The target is PTS sugar transporter subunit IIA from Calditrichota: MKLSEILTPDVIVAPLKSSNKKHAINELLDVLHEKELVKSREDALKDILTREKHLSTGMENGLAVPHAKSDSVDKLIIAFGFHREGIEFESLDGKPAHFIFLVMSPRDTSGPHIQALASISRFLKNDDVRQRLLEAPNKDDIYDILCEG

The starting design is a 93-residue minibinder: MREEFEEALEELENSENAERILELADEMNERDIEEFARGYERFKEVLGDDFDDFVDRVLEKYDSEDLFWALIAEGENFNEEKAERLIKQKKRL

Predicted starting complex, target first:
Amino acid sequence: MKLSEILTPDVIVAPLKSSNKKHAINELLDVLHEKELVKSREDALKDILTREKHLSTGMENGLAVPHAKSDSVDKLIIAFGFHREGIEFESLDGKPAHFIFLVMSPRDTSGPHIQALASISRFLKNDDVRQRLLEAPNKDDIYDILCEG
Amino acid sequence: MREEFEEALEELENSENAERILELADEMNERDIEEFARGYERFKEVLGDDFDDFVDRVLEKYDSEDLFWALIAEGENFNEEKAERLIKQKKRL
Repeated sequence: MKLSEILTPDVIVAPLKSSNKKHAINELLDVLHEKELVKSREDALKDILTREKHLSTGMENGLAVPHAKSDSVDKLIIAFGFHREGIEFESLDGKPAHFIFLVMSPRDTSGPHIQALASISRFLKNDDVRQRLLEAPNKDDIYDILCEG
Repeated sequence: MREEFEEALEELENSENAERILELADEMNERDIEEFARGYERFKEVLGDDFDDFVDRVLEKYDSEDLFWALIAEGENFNEEKAERLIKQKKRL
């Protein structure tokens, strides 16, 4: 799966203004709702936080992937947020998240949902990718980097 | 690595979940399948007696896709420090 087929600059928020997990997820959902990709922001937030409540999606190396299947979306969607200082995501390595991918799919989605999660995780395991994202001056440069995925 | 993947599936006690993971595997590339197998063995090695309960909890609350992703995403990097944090999060459930 290519991230460029799903992700556009319009759903890239760099920098994220929010400093905590719930507000950062809301900030990304606001952008998605403004683009009419999410039908109900509150229902989408509830679905993501319900999934996040038991097992955080904070991964190692500053990656977090808050995600859910939801009736609030009609197709697989992805938004990306960057936070230089990092946001607490209860990551298993104990470090803050800097690269936040929000992923949502309709409830009946199978293959494409997990393919997106796997592709994001594999792409962000690359040290060079993360360094380039940290040094990127604007969201258009971020988008170009993510399109390599 | 397909054989290692199939061996991991045979060790899962829930046949419905094994079938769903097999269906997902048909839509995934060979690298994802290999990473699942390695992640499965690493999580089992590190979690020991807690591994079966972890699998049951994820499948009860989430689904086979979340298990598949967790094993791929952490993979060989999973360790005892991460396991302690994971167990702590699970107990809050």

The target site has a hydrophobic patch (Leu55, Met59, Val65, Ile114, Leu117), basic residues (Arg51, Lys69, Arg122) and loops bearing acids (Glu60, Glu90, Asp93). All structures and binding effects here are computed, not measured. Each design mutates the parent sequence, the best binder so far, and mutations carry forward only where stated.

## Positions 74 and 92

Q: What do Glu74 to Lys and Arg92 to Glu do?

A: They are predicted to be severely damaging, leaving no reliable binding pose. In the parent sequence, Glu74 rests on target Met59 and Leu92, while Arg92 pairs with target Glu90. Turning that salt bridge into repulsion may contribute.

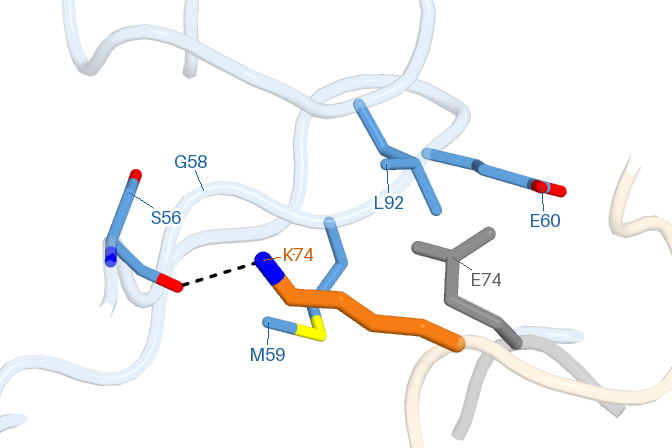
Glu74 to Lys, old side chain gray and new orange, with target Met59, Glu60 and Leu92 in blue. In every panel, a dashed line is a polar contact in that particular model; a bond that most other predictions lack is treated as absent in the text.

## Positions 27 and 82

Q: How about Glu27 to Val with Lys82 to Asn?

A: Binding is far less likely, by the model, and placement becomes uncertain. Valine cannot reproduce Glu27's side-chain hydrogen bond to the target's Gly111 backbone, nor asparagine Lys82's salt bridge to target Glu60.

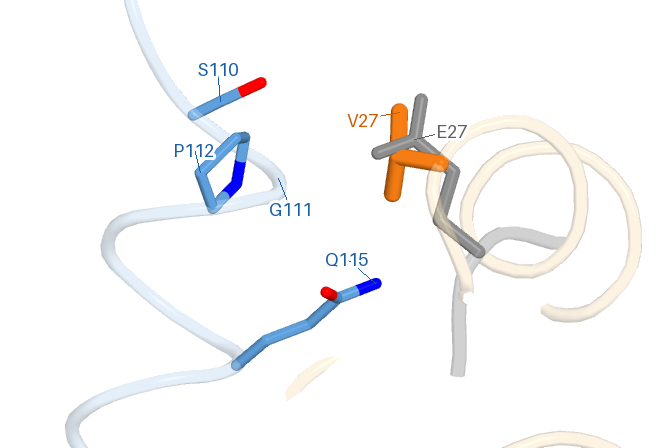
Glu27 to Val, with target Gly111 and Gln115.

## Positions 24 and 85

Q: What follows from Leu24 to Asn and Arg85 to Gln?

A: Heavy damage is predicted, with no dependable complex. Binder Leu24 only grazes target Ser110 and Ile114, whereas Arg85 hydrogen-bonds to the target's Leu92 backbone, which the shorter glutamine may not reach.

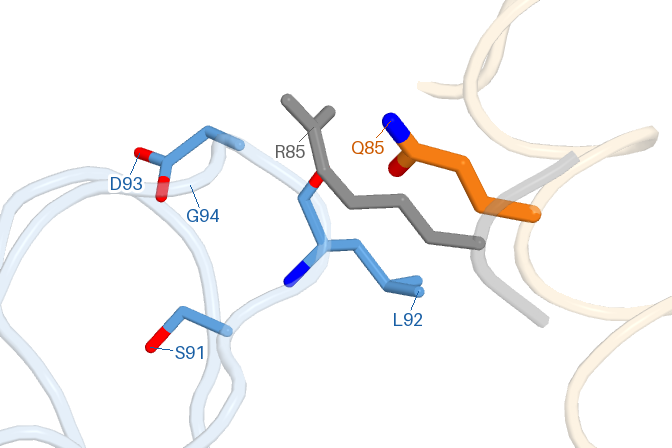
Arg85 to Gln, with target Leu92 and Asp93.

## Positions 31 and 77

Q: What about adding acids, with Arg31 to Glu and Asn77 to Glu?

A: The design is much less likely to bind, by the model, and its pose is unresolved. Binder Arg31 lies against target Arg122, and loop residue Asn77 hydrogen-bonds to target Glu60, which Glu77 could repel.

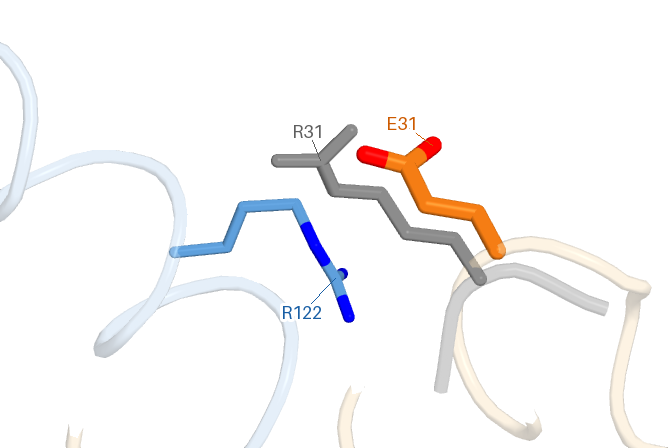
Arg31 to Glu, with target Arg122.

## Positions 69 and 82

Q: How do Trp69 to Leu and Lys82 to Asn fare?

A: The pair is predicted to be very damaging, without a trustworthy pose. Trp69, in binder helix 5, covers target Met59, Val65, His67, Ile114 and Leu117. Leucine may underfill that space, but Lys82's salt bridge goes too.

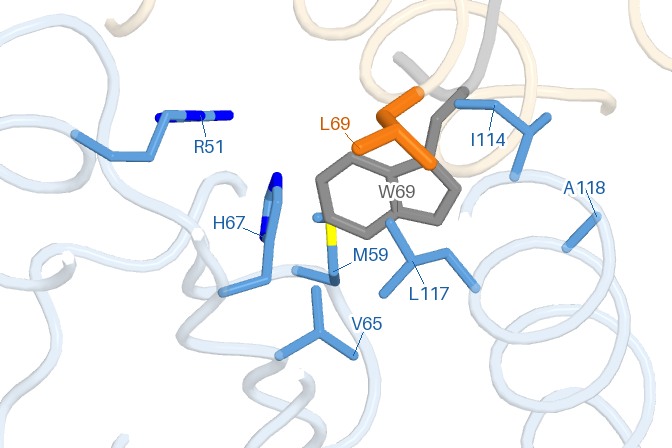
Trp69 to Leu, with target Met59, Val65 and His67.

## Positions 32 and 65

Q: And Asp32 to Tyr with Glu65 to Asn?

A: By the model, binding becomes far less likely, and no clear arrangement emerges. Binder Asp32 and Glu65 form salt bridges with target Arg122 and Lys69 respectively, which neutral replacements cannot keep.

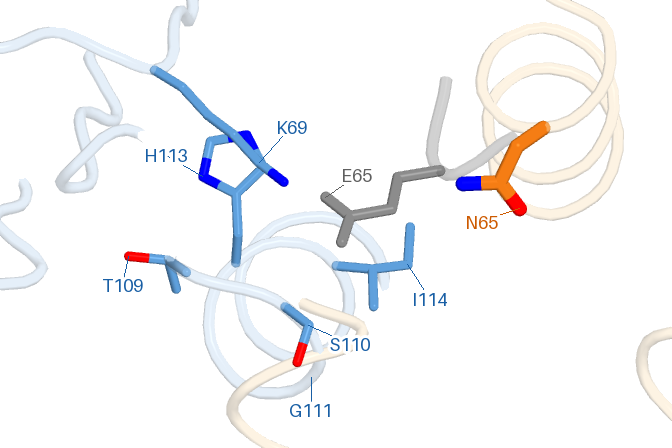
Glu65 to Asn, with target Lys69 and Ile114.

## Positions 65 and 89

Q: What happens with Glu65 to Lys and Gln89 to His?

A: These are predicted to be highly damaging, and the new contacts are uncertain. Lysine may repel target Lys69, while histidine may disrupt Gln89's hydrogen bonds to the target backbone at Ser56 and Glu90.

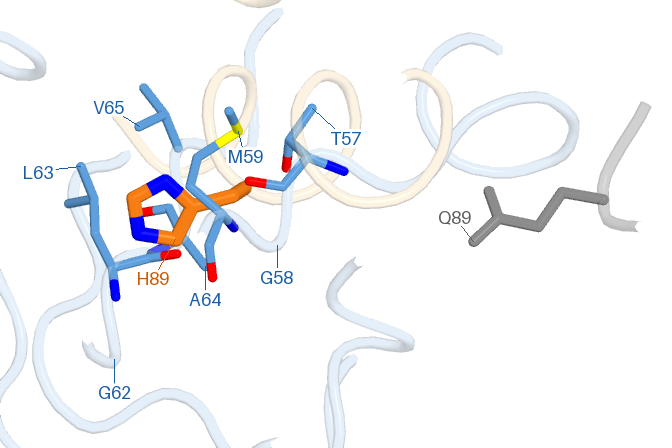
Gln89 to His, with target Thr57 and Met59.

## Position 86

Q: What does Leu86 to Val do alone?

A: It is predicted to be severely damaging, with no convincing pose. Leu86, in binder helix 6, merely brushes target Leu55 and Leu92, so contacts do not explain this. Valine's weaker preference for helices might contribute.

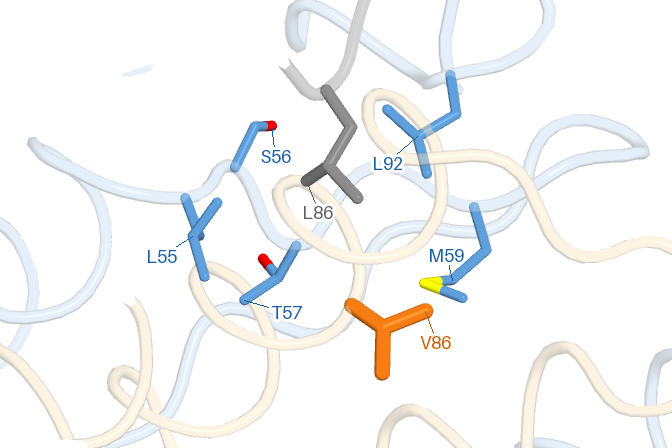
Leu86 to Val, with target Leu55 and Leu92.

## Positions 74, 85 and 93

Q: How do Glu74 to Arg, Arg85 to Met and Leu93 to Tyr combine?

A: The design is less likely to bind, by the model, and cannot be placed reliably. Methionine cannot make Arg85's hydrogen bond to target Leu92, while the other mutations may disturb packing on target Met59 and His54.

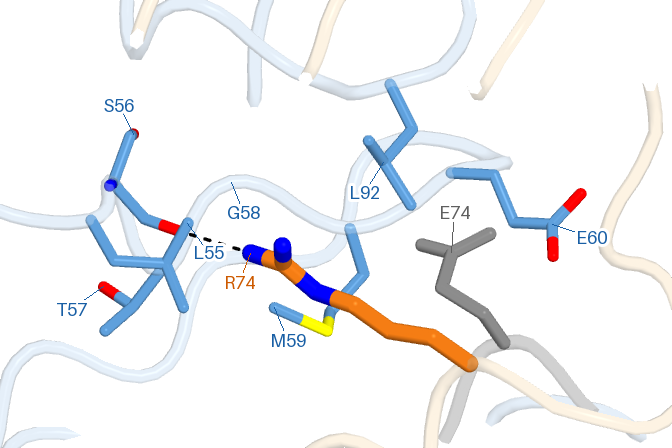
Glu74 to Arg, with target Met59, Glu60 and Leu92.

## Positions 31, 62 and 90

Q: What about Arg31 to Glu, Tyr62 to Ile and Lys90 to Phe?

A: Together they are predicted to be strongly advantageous, and this becomes the parent sequence. In helix 3, Glu31 replaces a like-charge encounter with a salt bridge to target Arg122. Ile62 loses tyrosine's hydrogen bonds to the target backbone but still lies against target Arg51 and His54, and Phe90 skims target Leu55. The charge pairing is a plausible cause, though untested alone.

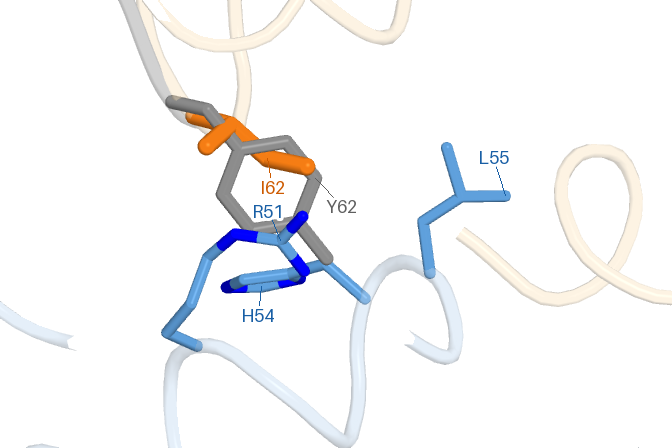
Tyr62 to Ile, with target Arg51, His54 and Leu55.

## Positions 65, 78 and 85

Q: How do Glu65 to Gln, Phe78 to Leu and Arg85 to Lys fare?

A: Binding is much less likely, by the model. Gln65 hydrogen-bonds to target Lys69 and Ser110 but gives up the salt bridge. Leu78 and Lys85 preserve contact with target Leu92, though Lys85 loses target Gly94. The missing negative charge is one suspect.

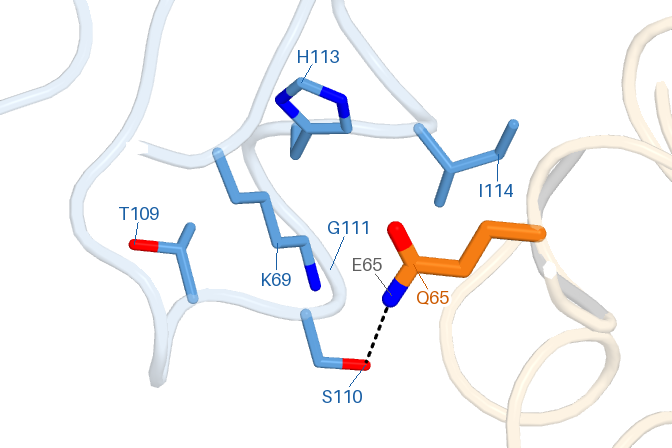
Glu65 to Gln, with target Lys69 and Ser110.

## Positions 24 and 82

Q: What comes of Leu24 to Val and Lys82 to His?

A: They are predicted to be very damaging, leaving the pose in doubt. Binder Leu24 hardly meets the target, but Lys82 reaches target Glu60, Leu92 and Asp93. Shorter, mostly neutral histidine probably forfeits the Glu60 salt bridge.

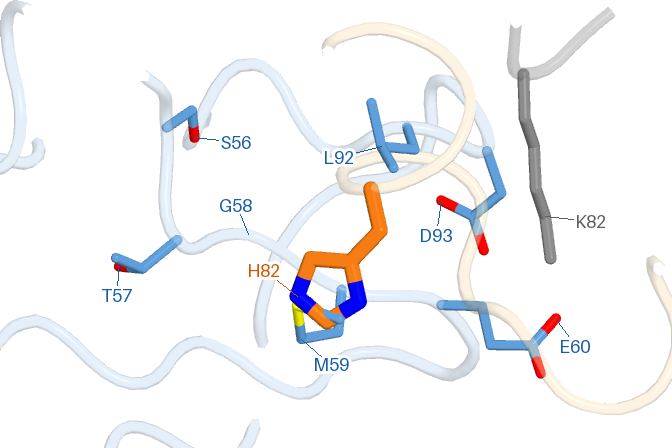
Lys82 to His, with target Glu60, Leu92 and Asp93.

## Position 77

Q: What does Asn77 to Gly do?

A: It is predicted to be tolerated, changing little, and is not kept. The binder loop loses its hydrogen bond to target Glu60, which therefore seems dispensable.

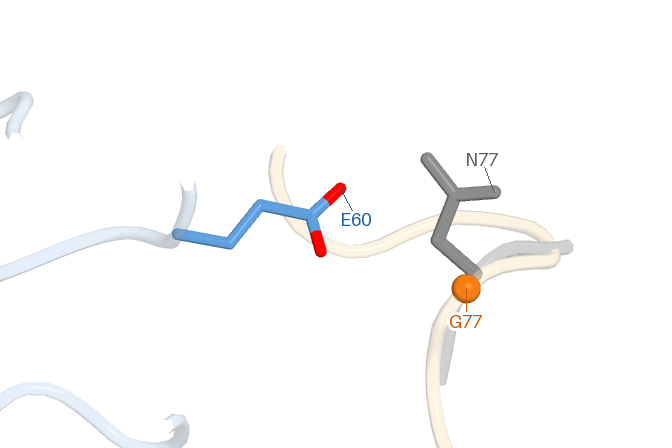
Asn77 to Gly, with target Glu60.

## Positions 61 and 62

Q: And Lys61 to His with Ile62 to Trp?

A: These helix 4 mutations are predicted to be damaging. His61 retains only faint contact with target His54. Trp62 hydrogen-bonds to that histidine and meets target Leu55 but leaves target Arg51, apparently a poor trade.

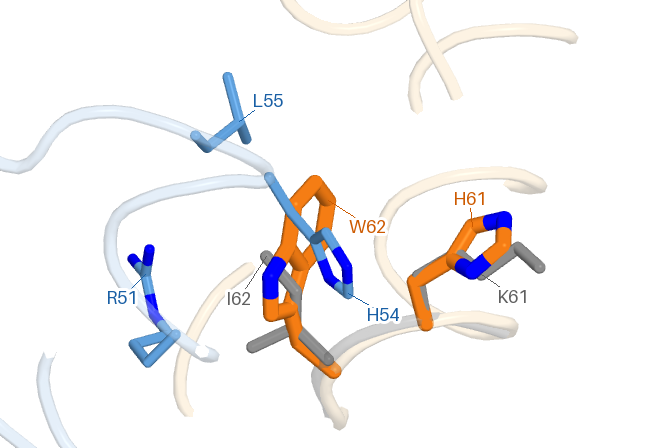
Lys61 to His and Ile62 to Trp, with target Arg51, His54 and Leu55.

## Position 70

Q: What follows from Ala70 to Tyr?

A: The design is more likely to bind, by the model, and becomes the parent sequence. Alanine makes no lasting target contact. Tyrosine reaches from helix 5 to target Leu55 and Met59, and hydrogen-bonds to target Arg51 and the Leu55 and Ser56 backbone. Its ring and hydroxyl seem suited to this partly hydrophobic, partly polar surface.

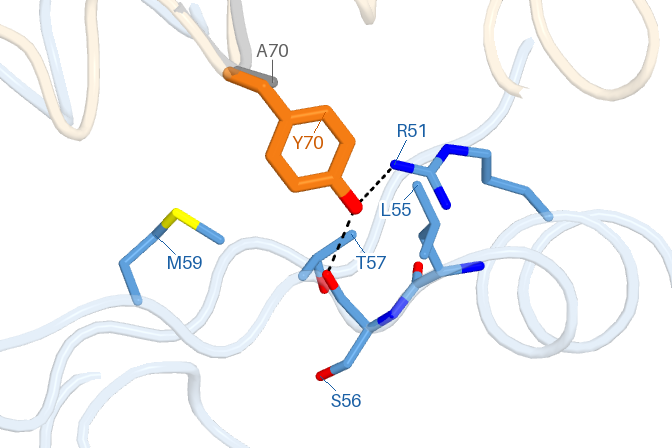
Ala70 to Tyr, with target Arg51, Leu55, Ser56 and Met59.

## Positions 24 and 93

Q: How about Leu24 to Met and Leu93 to Phe?

A: Binding is about as likely as before, by the model, so the parent sequence stands. Met24 settles against target Ile114 while Phe93 loosens contact with target His54, effects that may cancel.

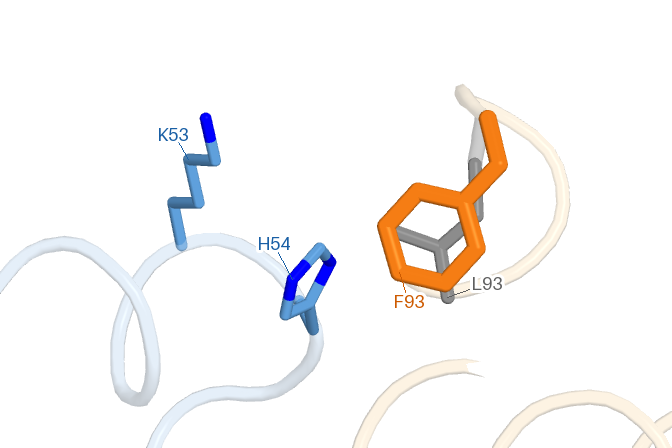
Leu93 to Phe, with target Lys53 and His54.

## Position 69

Q: What happens with Trp69 to Phe?

A: The mutation is predicted to be tolerated but offers no gain, so tryptophan stays. Phenylalanine loses target Ile114 and the hydrogen bonds to target Leu117 and Ser121, yet covers most of the same patch. Aromatic packing may matter more than those bonds.

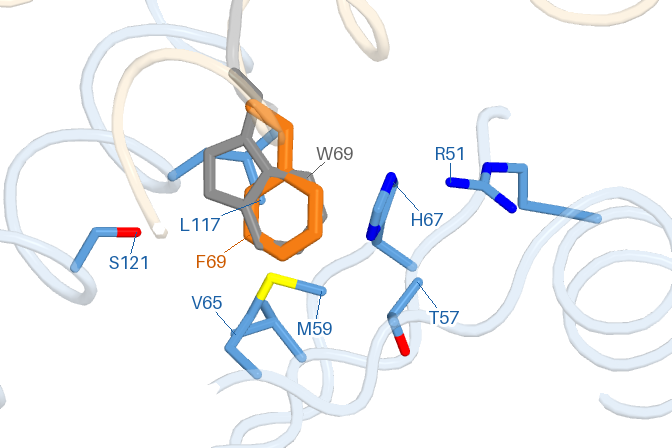
Trp69 to Phe, with target Met59, His67, Leu117 and Ser121.

## Positions 64 and 74

Q: What do Ser64 to Val and Glu74 to Gly do?

A: They are predicted to be advantageous and are both kept. Position 64 makes no consistent target contact before or after. Gly74 gives up packing on target Leu92 but removes an acid near target Glu60. Relieved repulsion may help, although the mutations are not separated, and designs containing Lys74 or Arg74 fare poorly.

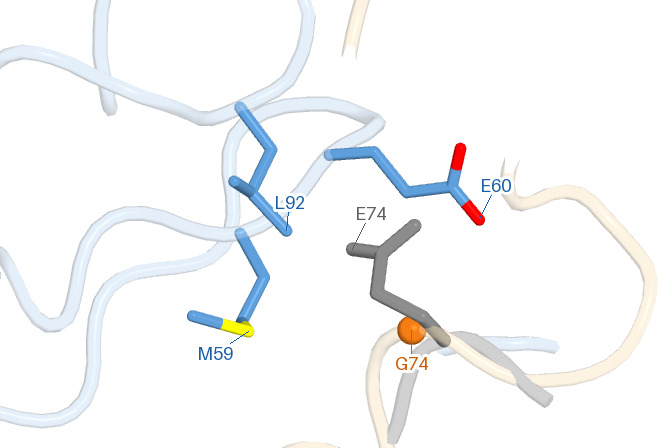
Glu74 to Gly, with target Met59, Glu60 and Leu92.

## What the target wants

The best design overall, far more likely than the start to bind by the model, is: MREEFEEALEELENSENAERILELADEMNEEDIEEFARGYERFKEVLGDDFDDFVDRVLEKIDVEDLFWYLIAGGENFNEEKAERLIKQFKRL

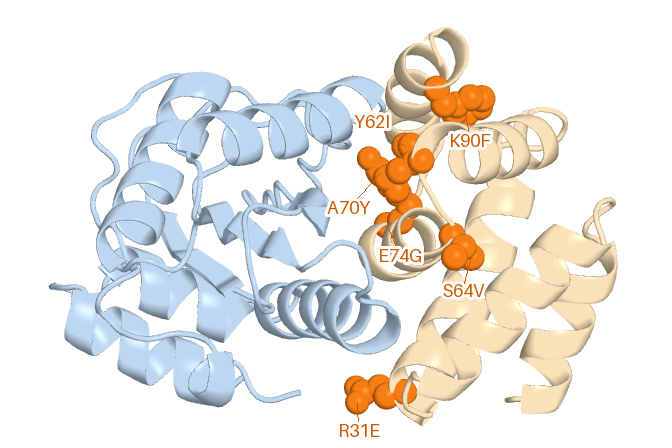
The final complex, target pale blue and binder pale orange, with side chains that differ from the start as orange spheres.

The predictions favor an aromatic center on binder helix 5: Phe68 against target Ile114, tryptophan or phenylalanine at 69 on the hydrophobic patch, and Tyr70 combining packing with hydrogen bonds.

Around it they favor complementary charges. Binder acids at 31, 32 and 35 face target Arg122, while those at 65 and 66 meet target Lys69 and Arg51. On binder helix 6, Lys82 pairs with target Glu60, Arg85 and Leu86 lie against target Leu92, and Gln89 hydrogen-bonds to the target backbone. Binder positions 74 and 77 appear to need no side chain.

The predictions disfavor valine at binder position 86. Less certainly, since those mutations come in combinations, they also disfavor removing the charge at 65 or 82, replacing Arg85, or placing acids opposite target Glu60 and Glu90.